# Designing an antibody Fv against Gar1

The target is the H/ACA RNA-protein complex protein Gar1 from Stygiolobus.

Target sequence: MTKIRLLETGNFYKISLGNKWLLEGKREIDYSKYNYIGKIIVTESGKRIAKVLDIIGNVNRPFILAEPLTNEKPTGKLFIEIVERKKGGRRK

Starting heavy and light chains, each numbered sequentially: VH: EVQLVESGGGLVQPGGSLRLSCAASGFTISDYYISWVRQAPGKGLEWVSVILGDGRINYADSVKGRFTISRHNSKNTLYLQMNSLRAEDTAVYYCARIPFSGLVWGQGTTVTVSS VL: DIVMTQSPSFLSASVGDRVTITCRASQGISSSLAWYQQKPGKAPKLLIYAASSLQSGVPSRFSGSGSGTEFTLTISSLQPEDFATYYCQQNEDLLSLTFGQGTKLEIK

Backbone model:
């Protein structure tokens, strides 16, 4: 069985080269423990607005590079859709 | 401006079928997580089913195999096909946009399963 | 599934009282918890999301706290319009959005 939960990012930081979004990560999160690439980013209202391209920066100041699915910059909190396996399907 | 309107409720005999509709306005239904939630008379809220923006679906154990959630994106409408209805399915059925601050409920539609 | 257990199931209080309702999750849900108010014949109304964030238009006498498995909804000074049933809901598992059984608040 699959579980889906939302993991909060940091703030929208800026638009980068190629019209990608750069979001601040949270330094208390170990971004090496999960494959974030390709995961959907949603707003507080649940709207799908971007897709993770990469996690960059360093452990003390991580950033999330994302491909926008919309033309409007987000306002408010953003979240990564985390897909996890429940019992019996555990991998990493 | 953001609204959800349920319809299609009514009186049906045990073993019967009924199709509920949830019409959305002010937002595109396929961009969001949409859920059916029900409430039996005098009882609490019970989650029934969810459909995600990418079409993934899940159901509560109490309705698996009997209920089918679906949507028609061009009509911006969510459906709940209910088959093999039982007395315990009697409830007000709500559709709701989730999660967090974007949570919007419809007014509900009443399903009564009675012989 | 994540089981949500509310206490008390029934609560009677006077206008002006401080009221606290507790919700416990069967496993960790971080801060992925919402509180709803429901009056008879009406759809539920969102009060608190993300455990402690006040929904727009909700009076500041409502507040939420907690994380992990234990959460509280507090009404700092009960008003006549606050008699209702209150529900918690977890949204940690978005494919199985479970509710607490409800707390009916009656005004003495």
């Amino acid at each position: 069985m699959t579980k889906i939960r939302l993991l909060e990012t940091g703030n929208f930081y800026k638009i980068s080269l190629g019209n990608k979004w750069l979001l601040e990560g949270k330094r208390e999160i170990d971004y090496s423990k999960y494959n974030y690439i390709g995961k959907i980013i949603v707003t507080e209202s649940g709207k799908r607005i971007a897709k993770v391209l990469d996690i960059i920066g360093n452990v003390n100041r991580p950033f999330i590079l994302a491909e926008p699915l919309t033309n409007e910059k987000p306002t408010g909190k953003l979240f990564i859709e985390i897909v996890e396996r429940k019992k019996g399907g555990r991998r990493k | 401006e953001v609204q959800l309107v349920e319809s299609g409720g009514g009186l049906v005999q045990p073993g019967g079928s009924l199709r509920l509709s949830c019409a959305a306005s002010g937002f595109t239904i396929s961009d969001y997580y949409i859920s059916w939630v029900r409430q039996a008379p005098g009882k609490g809220l019970e989650w029934v089913s969810v459909i995600l923006g990418d079409g993934r679906i899940n159901y509560a154990d109490s309705v698996k195999g009997r209920f089918t959630i679906s949507r028609h994106n061009s009509k911006n409408t969510l459906y709940l096909q209910m088959n093999s209805l039982r007395a315990e399915d009697t409830a007000v059925y709500y559709c709701a946009r989730i999660p967090f601050s974007g949570l919007v409920w419809g007014q509900g539609t009443t399903v009564t399963v009675s012989s | 599934d994540i089981v949500m257990t509310q206490s008390p199931s029934f609560l009677s209080a006077s206008v002006g009282d401080r009221v606290t309702i507790t919700c416990r999750a069967s496993q960790g849900i971080s801060s992925s918890l919402a509180w709803y108010q429901q009056k008879p014949g009406k759809a539920p109304k969102l009060l608190i999301y993300a455990a402690s964030s006040l929904q727009s238009g909700v009076p500041s006498r409502f507040s939420g706290s907690g994380s992990g498995t234990e959460f509280t909804l507090t009404i700092s000074s009960l008003q006549p319009e606050d008699f209702a049933t209150y529900y918690c809901q977890q949204n940690e598992d978005l494919l199985s959005l479970t509710f607490g059984q409800g707390t009916k608040l009656e005004i003495k």

All structures and binding effects here come from computation, not from experiment.

## The heavy CDR-H2 and CDR-H3 loops

The first mutant combines heavy Arg56 to Lys with heavy Pro99 to Arg, and the result is a predicted loss. In the starting design, Arg56 forms a salt bridge with target Glu81, while Pro99 only grazes target Leu6 and the Glu44–Gly46 loop. The mutant has no reliable placement on the target. Lysine shortens the reach of the charge and arginine replaces a compact, rigid residue, so either edit could be responsible.

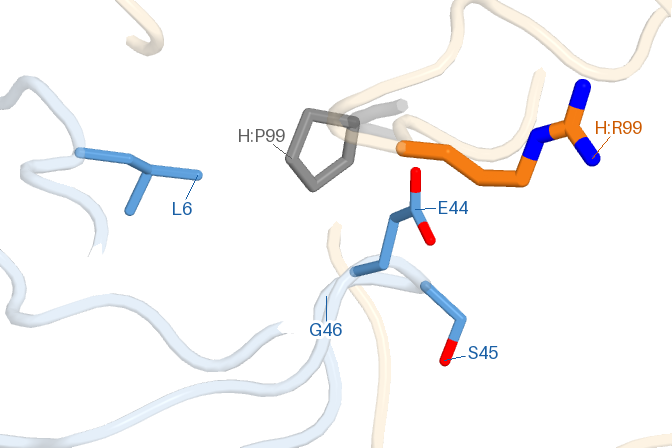
Heavy Pro99 to Arg near target Leu6, Glu44, Ser45 and Gly46, with the old side chain gray, the new one orange and target residues blue. In every panel, a dashed line is a polar contact in that particular model; some don't hold up in repeat predictions, and the text doesn't count them.

## The light chain at the N-terminal strand and Glu44

Light Leu95 to Met, in CDR-L3, leaves predicted binding about level. Methionine rests against target Ile4 as leucine does, suggesting that either hydrophobic side chain serves. Elsewhere, heavy Ser101 and light Tyr49 lose their contacts with target Glu44, at no evident net cost.

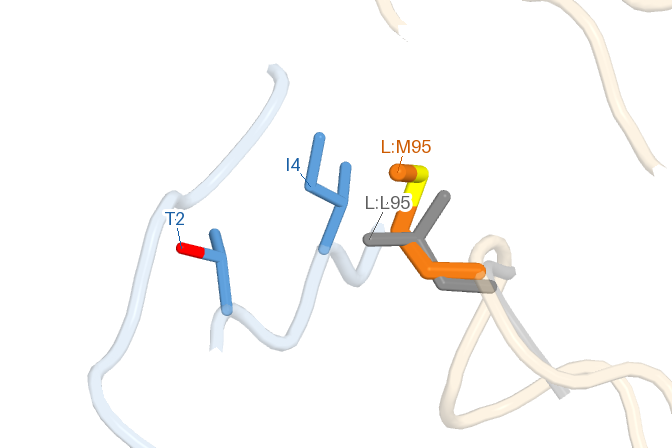
Light Leu95 to Met beside target Thr2 and Ile4.

Editing the framework residue light Tyr49 to His makes little predicted difference. Tyrosine lies against target Glu44, whereas histidine hydrogen bonds to it. The two interactions seem to be worth about the same, and the starting sequence remains the working design.

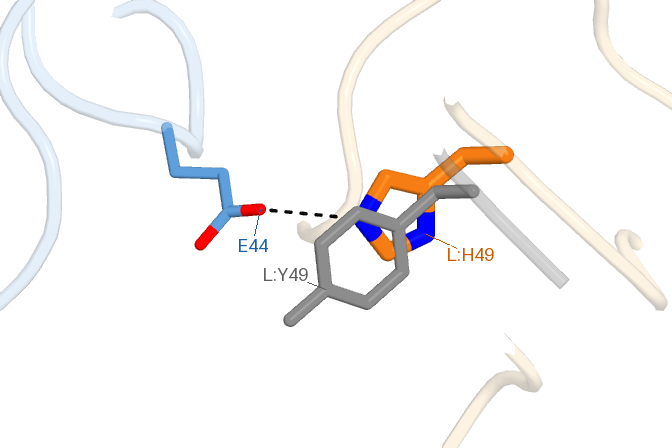
Light Tyr49 to His beside target Glu44.

Light Asp93 to Leu, in CDR-L3, brings a large predicted loss. Aspartate sits against target Lys3 and forms a salt bridge with target Lys86. With leucine, the complex cannot be modelled confidently. A hydrophobic side chain is probably a poor replacement for an acid between these lysines.

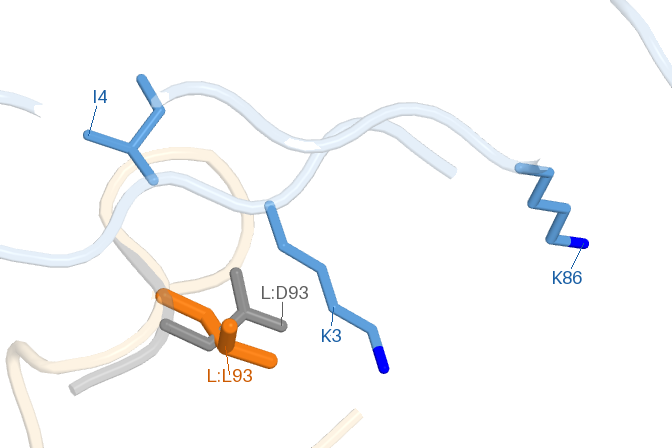
Light Asp93 to Leu near target Lys3, Ile4 and Lys86.

Light Ser30 to Arg, in CDR-L1, brings a predicted gain. Serine makes no consistent contact, while the longer arginine reaches target Arg5 and packs against it. This puts a positive charge near target Lys3 and Arg5, but arginines can stack despite their like charges, and the added packing may outweigh the repulsion. Arg30 enters the working design.

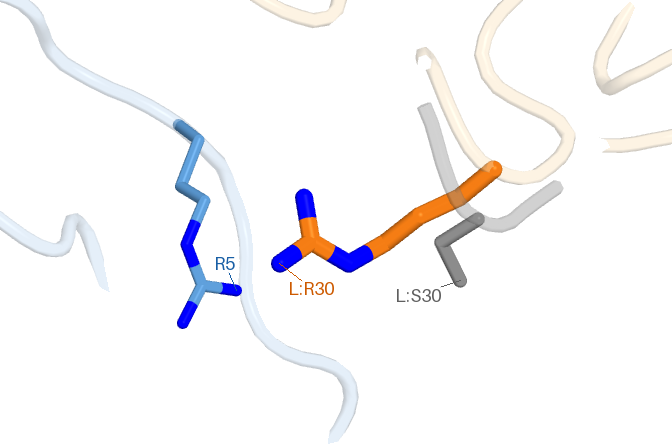
Light Ser30 to Arg beside target Arg5.

Pairing heavy Gly53 to Thr with light Arg30 to Gly produces a predicted loss. In CDR-H2, threonine presses against target Arg48, which glycine only brushes. On the light chain, Gly30 gives up the contact with target Arg5. That sacrifice would fit the previous result, although the threonine's own effect is unknown.

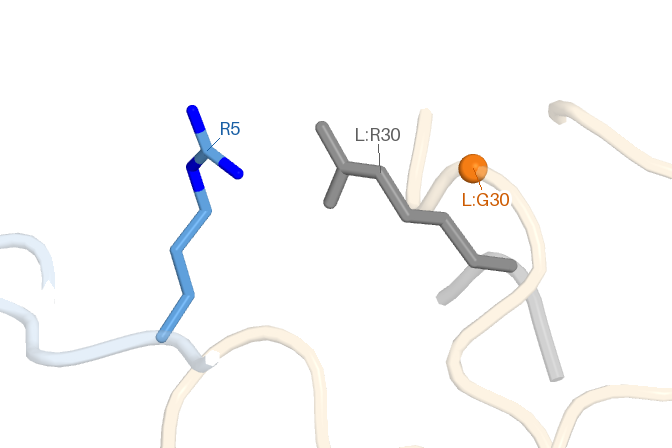
Light Arg30 to Gly beside target Arg5.

With light Glu92 to Thr, in CDR-L3, the predicted loss is large. Glutamate lies along target Lys3 and Arg5 and forms a salt bridge with Lys3. The threonine mutant finds no convincing binding position. Being shorter and neutral, threonine likely lacks both the reach and the charge that suit this basic strand.

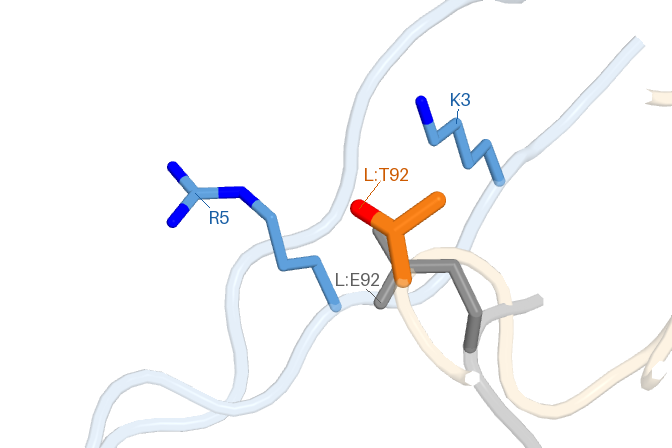
Light Glu92 to Thr beside target Lys3 and Arg5.

Light Asp93 to Gln gives a large predicted loss. Glutamine is polar but cannot reproduce the salt bridge with target Lys86, and the placement of the antibody again becomes uncertain. Taken with the leucine mutant, this suggests that the position needs negative charge, and that polarity alone is insufficient.

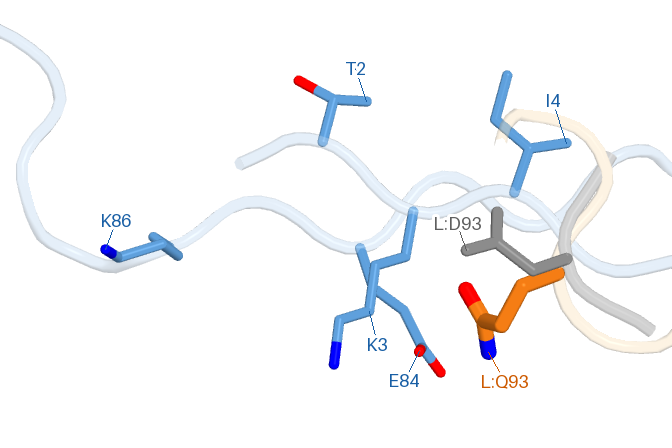
Light Asp93 to Gln near target Lys3, Glu84 and Lys86.

## The heavy chain around Ile40 and Glu44

Heavy Asp54 to Thr and heavy Ser101 to Ala together yield a predicted gain. Asp54, in CDR-H2, sits close to the like charge of target Glu81. Threonine removes that pairing and packs against target Ile40. In CDR-H3, Ala101 keeps the hydrogen bond that serine makes with target Glu44, since it runs between backbones. Heavy Tyr33 also picks up a contact with target Val42.

Trading repulsion for packing is a plausible explanation, but neither edit is tested alone. Both join the working design.

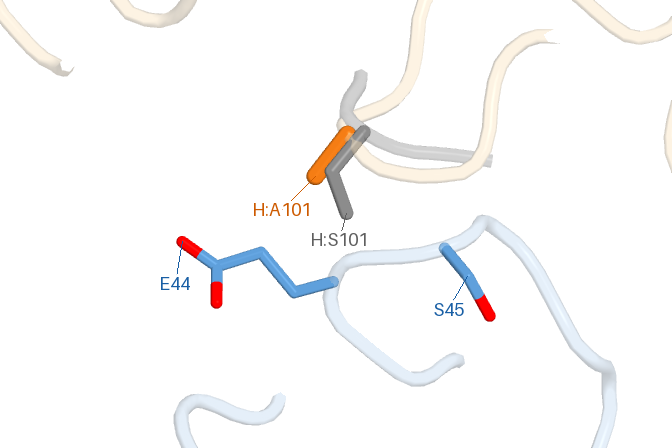
Heavy Ser101 to Ala beside target Glu44 and Ser45.

## The light CDR-L3 loop

A predicted gain follows from light Asn91 to Tyr. Neither side chain touches the target consistently, so direct contacts do not explain it. Heavy Ala101 now packs against target Glu44, hinting that the aromatic ring may help position neighbouring loops. Tyr91 is carried forward.

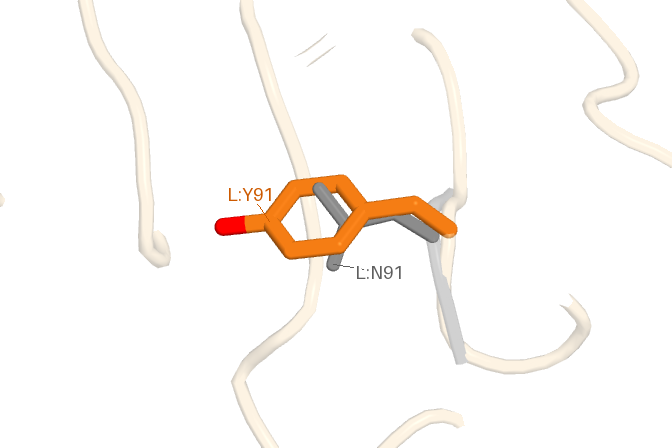
Light Asn91 to Tyr, with no target residue near enough to be drawn.

Light Leu95 to Gly causes a large predicted loss. Leucine packs against target Ile4, which glycine scarcely reaches. The surrounding interface shifts as well: heavy Ala101 loses its backbone bond to target Glu44, and light Arg30 stops packing on target Arg5. Heavy Leu52 now touches target Ile4, and light Arg30 and Asp93 bond to the target backbone, but these additions do not compensate. Since methionine is tolerated, hydrophobic bulk seems to matter here, and glycine may also loosen the loop.

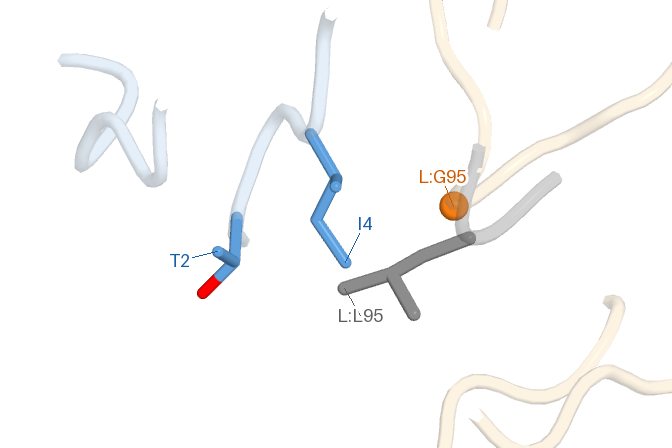
Light Leu95 to Gly beside target Thr2 and Ile4.

For light Leu94 to Phe, the outcome is a large predicted loss. Leu94 makes a backbone hydrogen bond with target Ile4 and nestles against target Ile4, Arg5 and Leu6. No dependable binding arrangement emerges with phenylalanine. Its rigid ring may be too bulky to let the backbones meet, even though it is hydrophobic too.

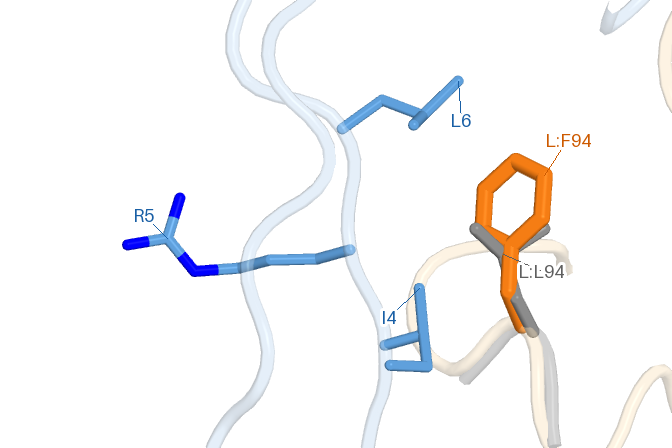
Light Leu94 to Phe beside target Ile4, Arg5 and Leu6.

## The light CDR-L1 and CDR-L2 loops

Combining light Ser32 to Trp with light Ser53 to Lys gives no clear predicted change. Neither serine has a steady target contact. Trp32 reaches target Leu6 and Phe79, while Lys53 lands near the like charge of target Lys77. Light Arg30 trades its packing on target Arg5 for a bond to the backbone of target Leu6, and heavy Ala101 packs less on target Glu44. Favorable and unfavorable changes may cancel, and neither edit is kept.

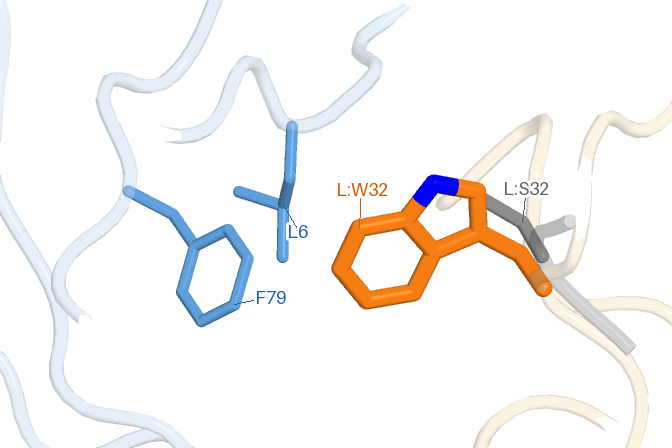
Light Ser32 to Trp beside target Leu6 and Phe79.

Predicted binding holds roughly steady with light Ser31 to Lys. Neither residue engages the target consistently, which may explain the tolerance. Some packing by heavy Phe100, heavy Ala101 and light Leu94 drops away without an evident penalty. The working design keeps Ser31.

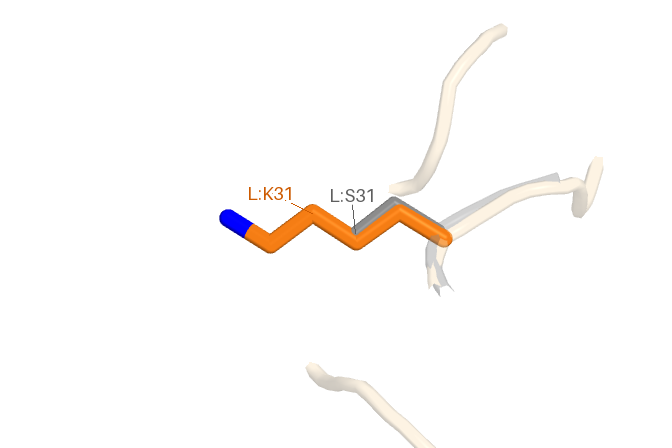
Light Ser31 to Lys, with no target residue within drawing range.

## Heavy CDR-H2 and the light loops

Heavy Arg56 to Asp with light Ser32 to Trp results in a predicted loss. In the working design, Arg56 rests on target Thr2, whereas the aspartate meets the hydrophobic target Ile4, an unpromising partner for a charge. Trp32 again covers target Leu6 and Phe79. Heavy Ala101 loses both its backbone bond and its packing with target Glu44. The earlier neutral mutant containing Trp32 casts suspicion on Asp56, but does not isolate it.

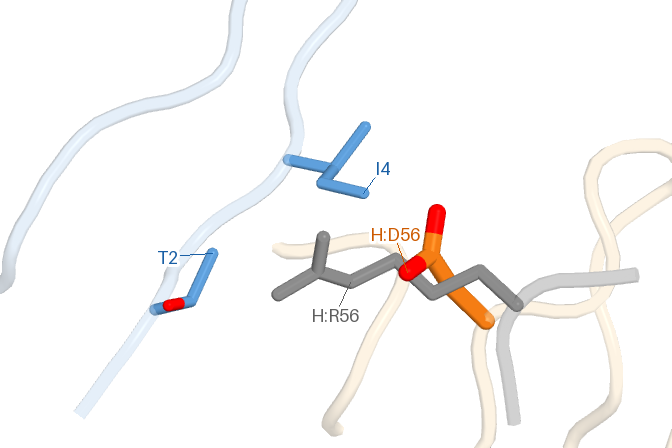
Heavy Arg56 to Asp near target Thr2 and Ile4.

Heavy Gly53 to Glu with light Asp93 to Trp leads to a large predicted loss. Glu53 packs against target Arg48 more than glycine does, but brings negative charge close to target Glu81. Trp93 spreads over target Lys3, Arg5 and Glu84 and forfeits the salt bridge with target Lys86. Heavy Thr54 also leaves target Ile40, and heavy Ser30 loses its hydrogen bond to target Arg48. The outcome fits the other replacements of Asp93, though Glu53 may contribute.

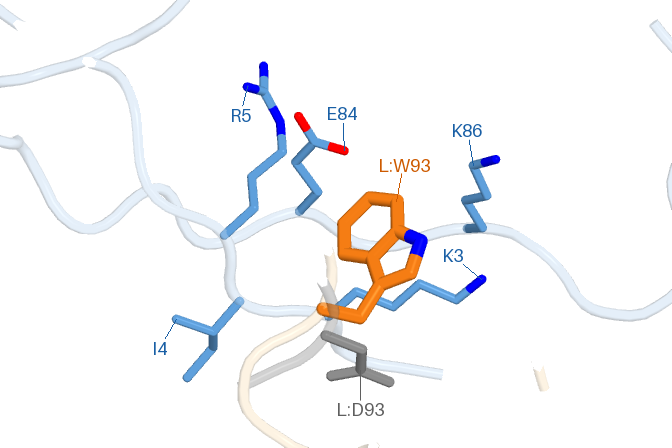
Light Asp93 to Trp near target Lys3, Arg5, Glu84 and Lys86.

## The whole interface

The best design carries heavy Asp54 to Thr, heavy Ser101 to Ala, light Ser30 to Arg and light Asn91 to Tyr. It shows a large predicted gain over the start, and its interface is modelled with confidence.

Final sequences: VH: EVQLVESGGGLVQPGGSLRLSCAASGFTISDYYISWVRQAPGKGLEWVSVILGTGRINYADSVKGRFTISRHNSKNTLYLQMNSLRAEDTAVYYCARIPFAGLVWGQGTTVTVSS VL: DIVMTQSPSFLSASVGDRVTITCRASQGIRSSLAWYQQKPGKAPKLLIYAASSLQSGVPSRFSGSGSGTEFTLTISSLQPEDFATYYCQQYEDLLSLTFGQGTKLEIK

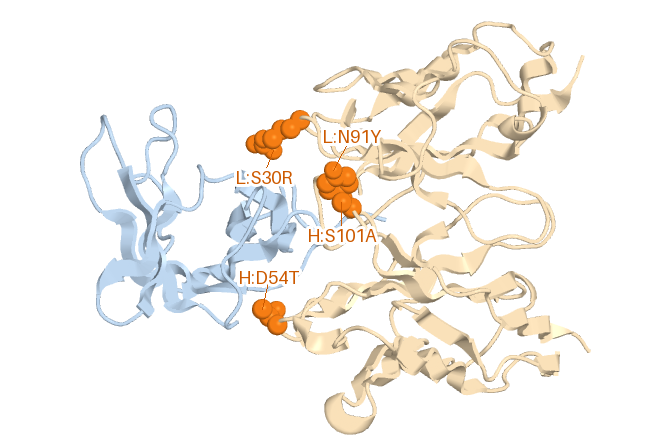
The final complex, with the target pale blue, the binder pale orange and side chains that differ from the start as orange spheres.

The predictions favor a binder that meets the target's N-terminal strand with both acidic and hydrophobic side chains. Light Glu92 and Asp93 supply the acids for target Lys3 and Lys86. Light Leu94 fits closely along target Ile4 to Leu6, and light position 95 needs a hydrophobic residue such as leucine or methionine against target Ile4. Arginine at light 30 is favored for reaching target Arg5, and tyrosine at light 91 appears to help indirectly.

The heavy chain covers the target's Glu44–Arg48 loop, with packing from Tyr32 and Phe100 and backbone bonds from Asp31 and Ala101, while heavy Tyr33 hydrogen bonds to target Glu81. These contacts are modelled, but their individual worth is untested. Neutral heavy Thr54 beside target Ile40 and small heavy Ala101 are favored as a pair.

The predictions argue against neutralizing light 92 or 93, putting phenylalanine at light 94, or stripping the side chain from light 95. More tentatively, they favor keeping heavy Arg56 and Pro99 and avoiding acids near target Glu81. Extra contact area alone, as with tryptophan at light 32 or 93, does not ensure a predicted gain.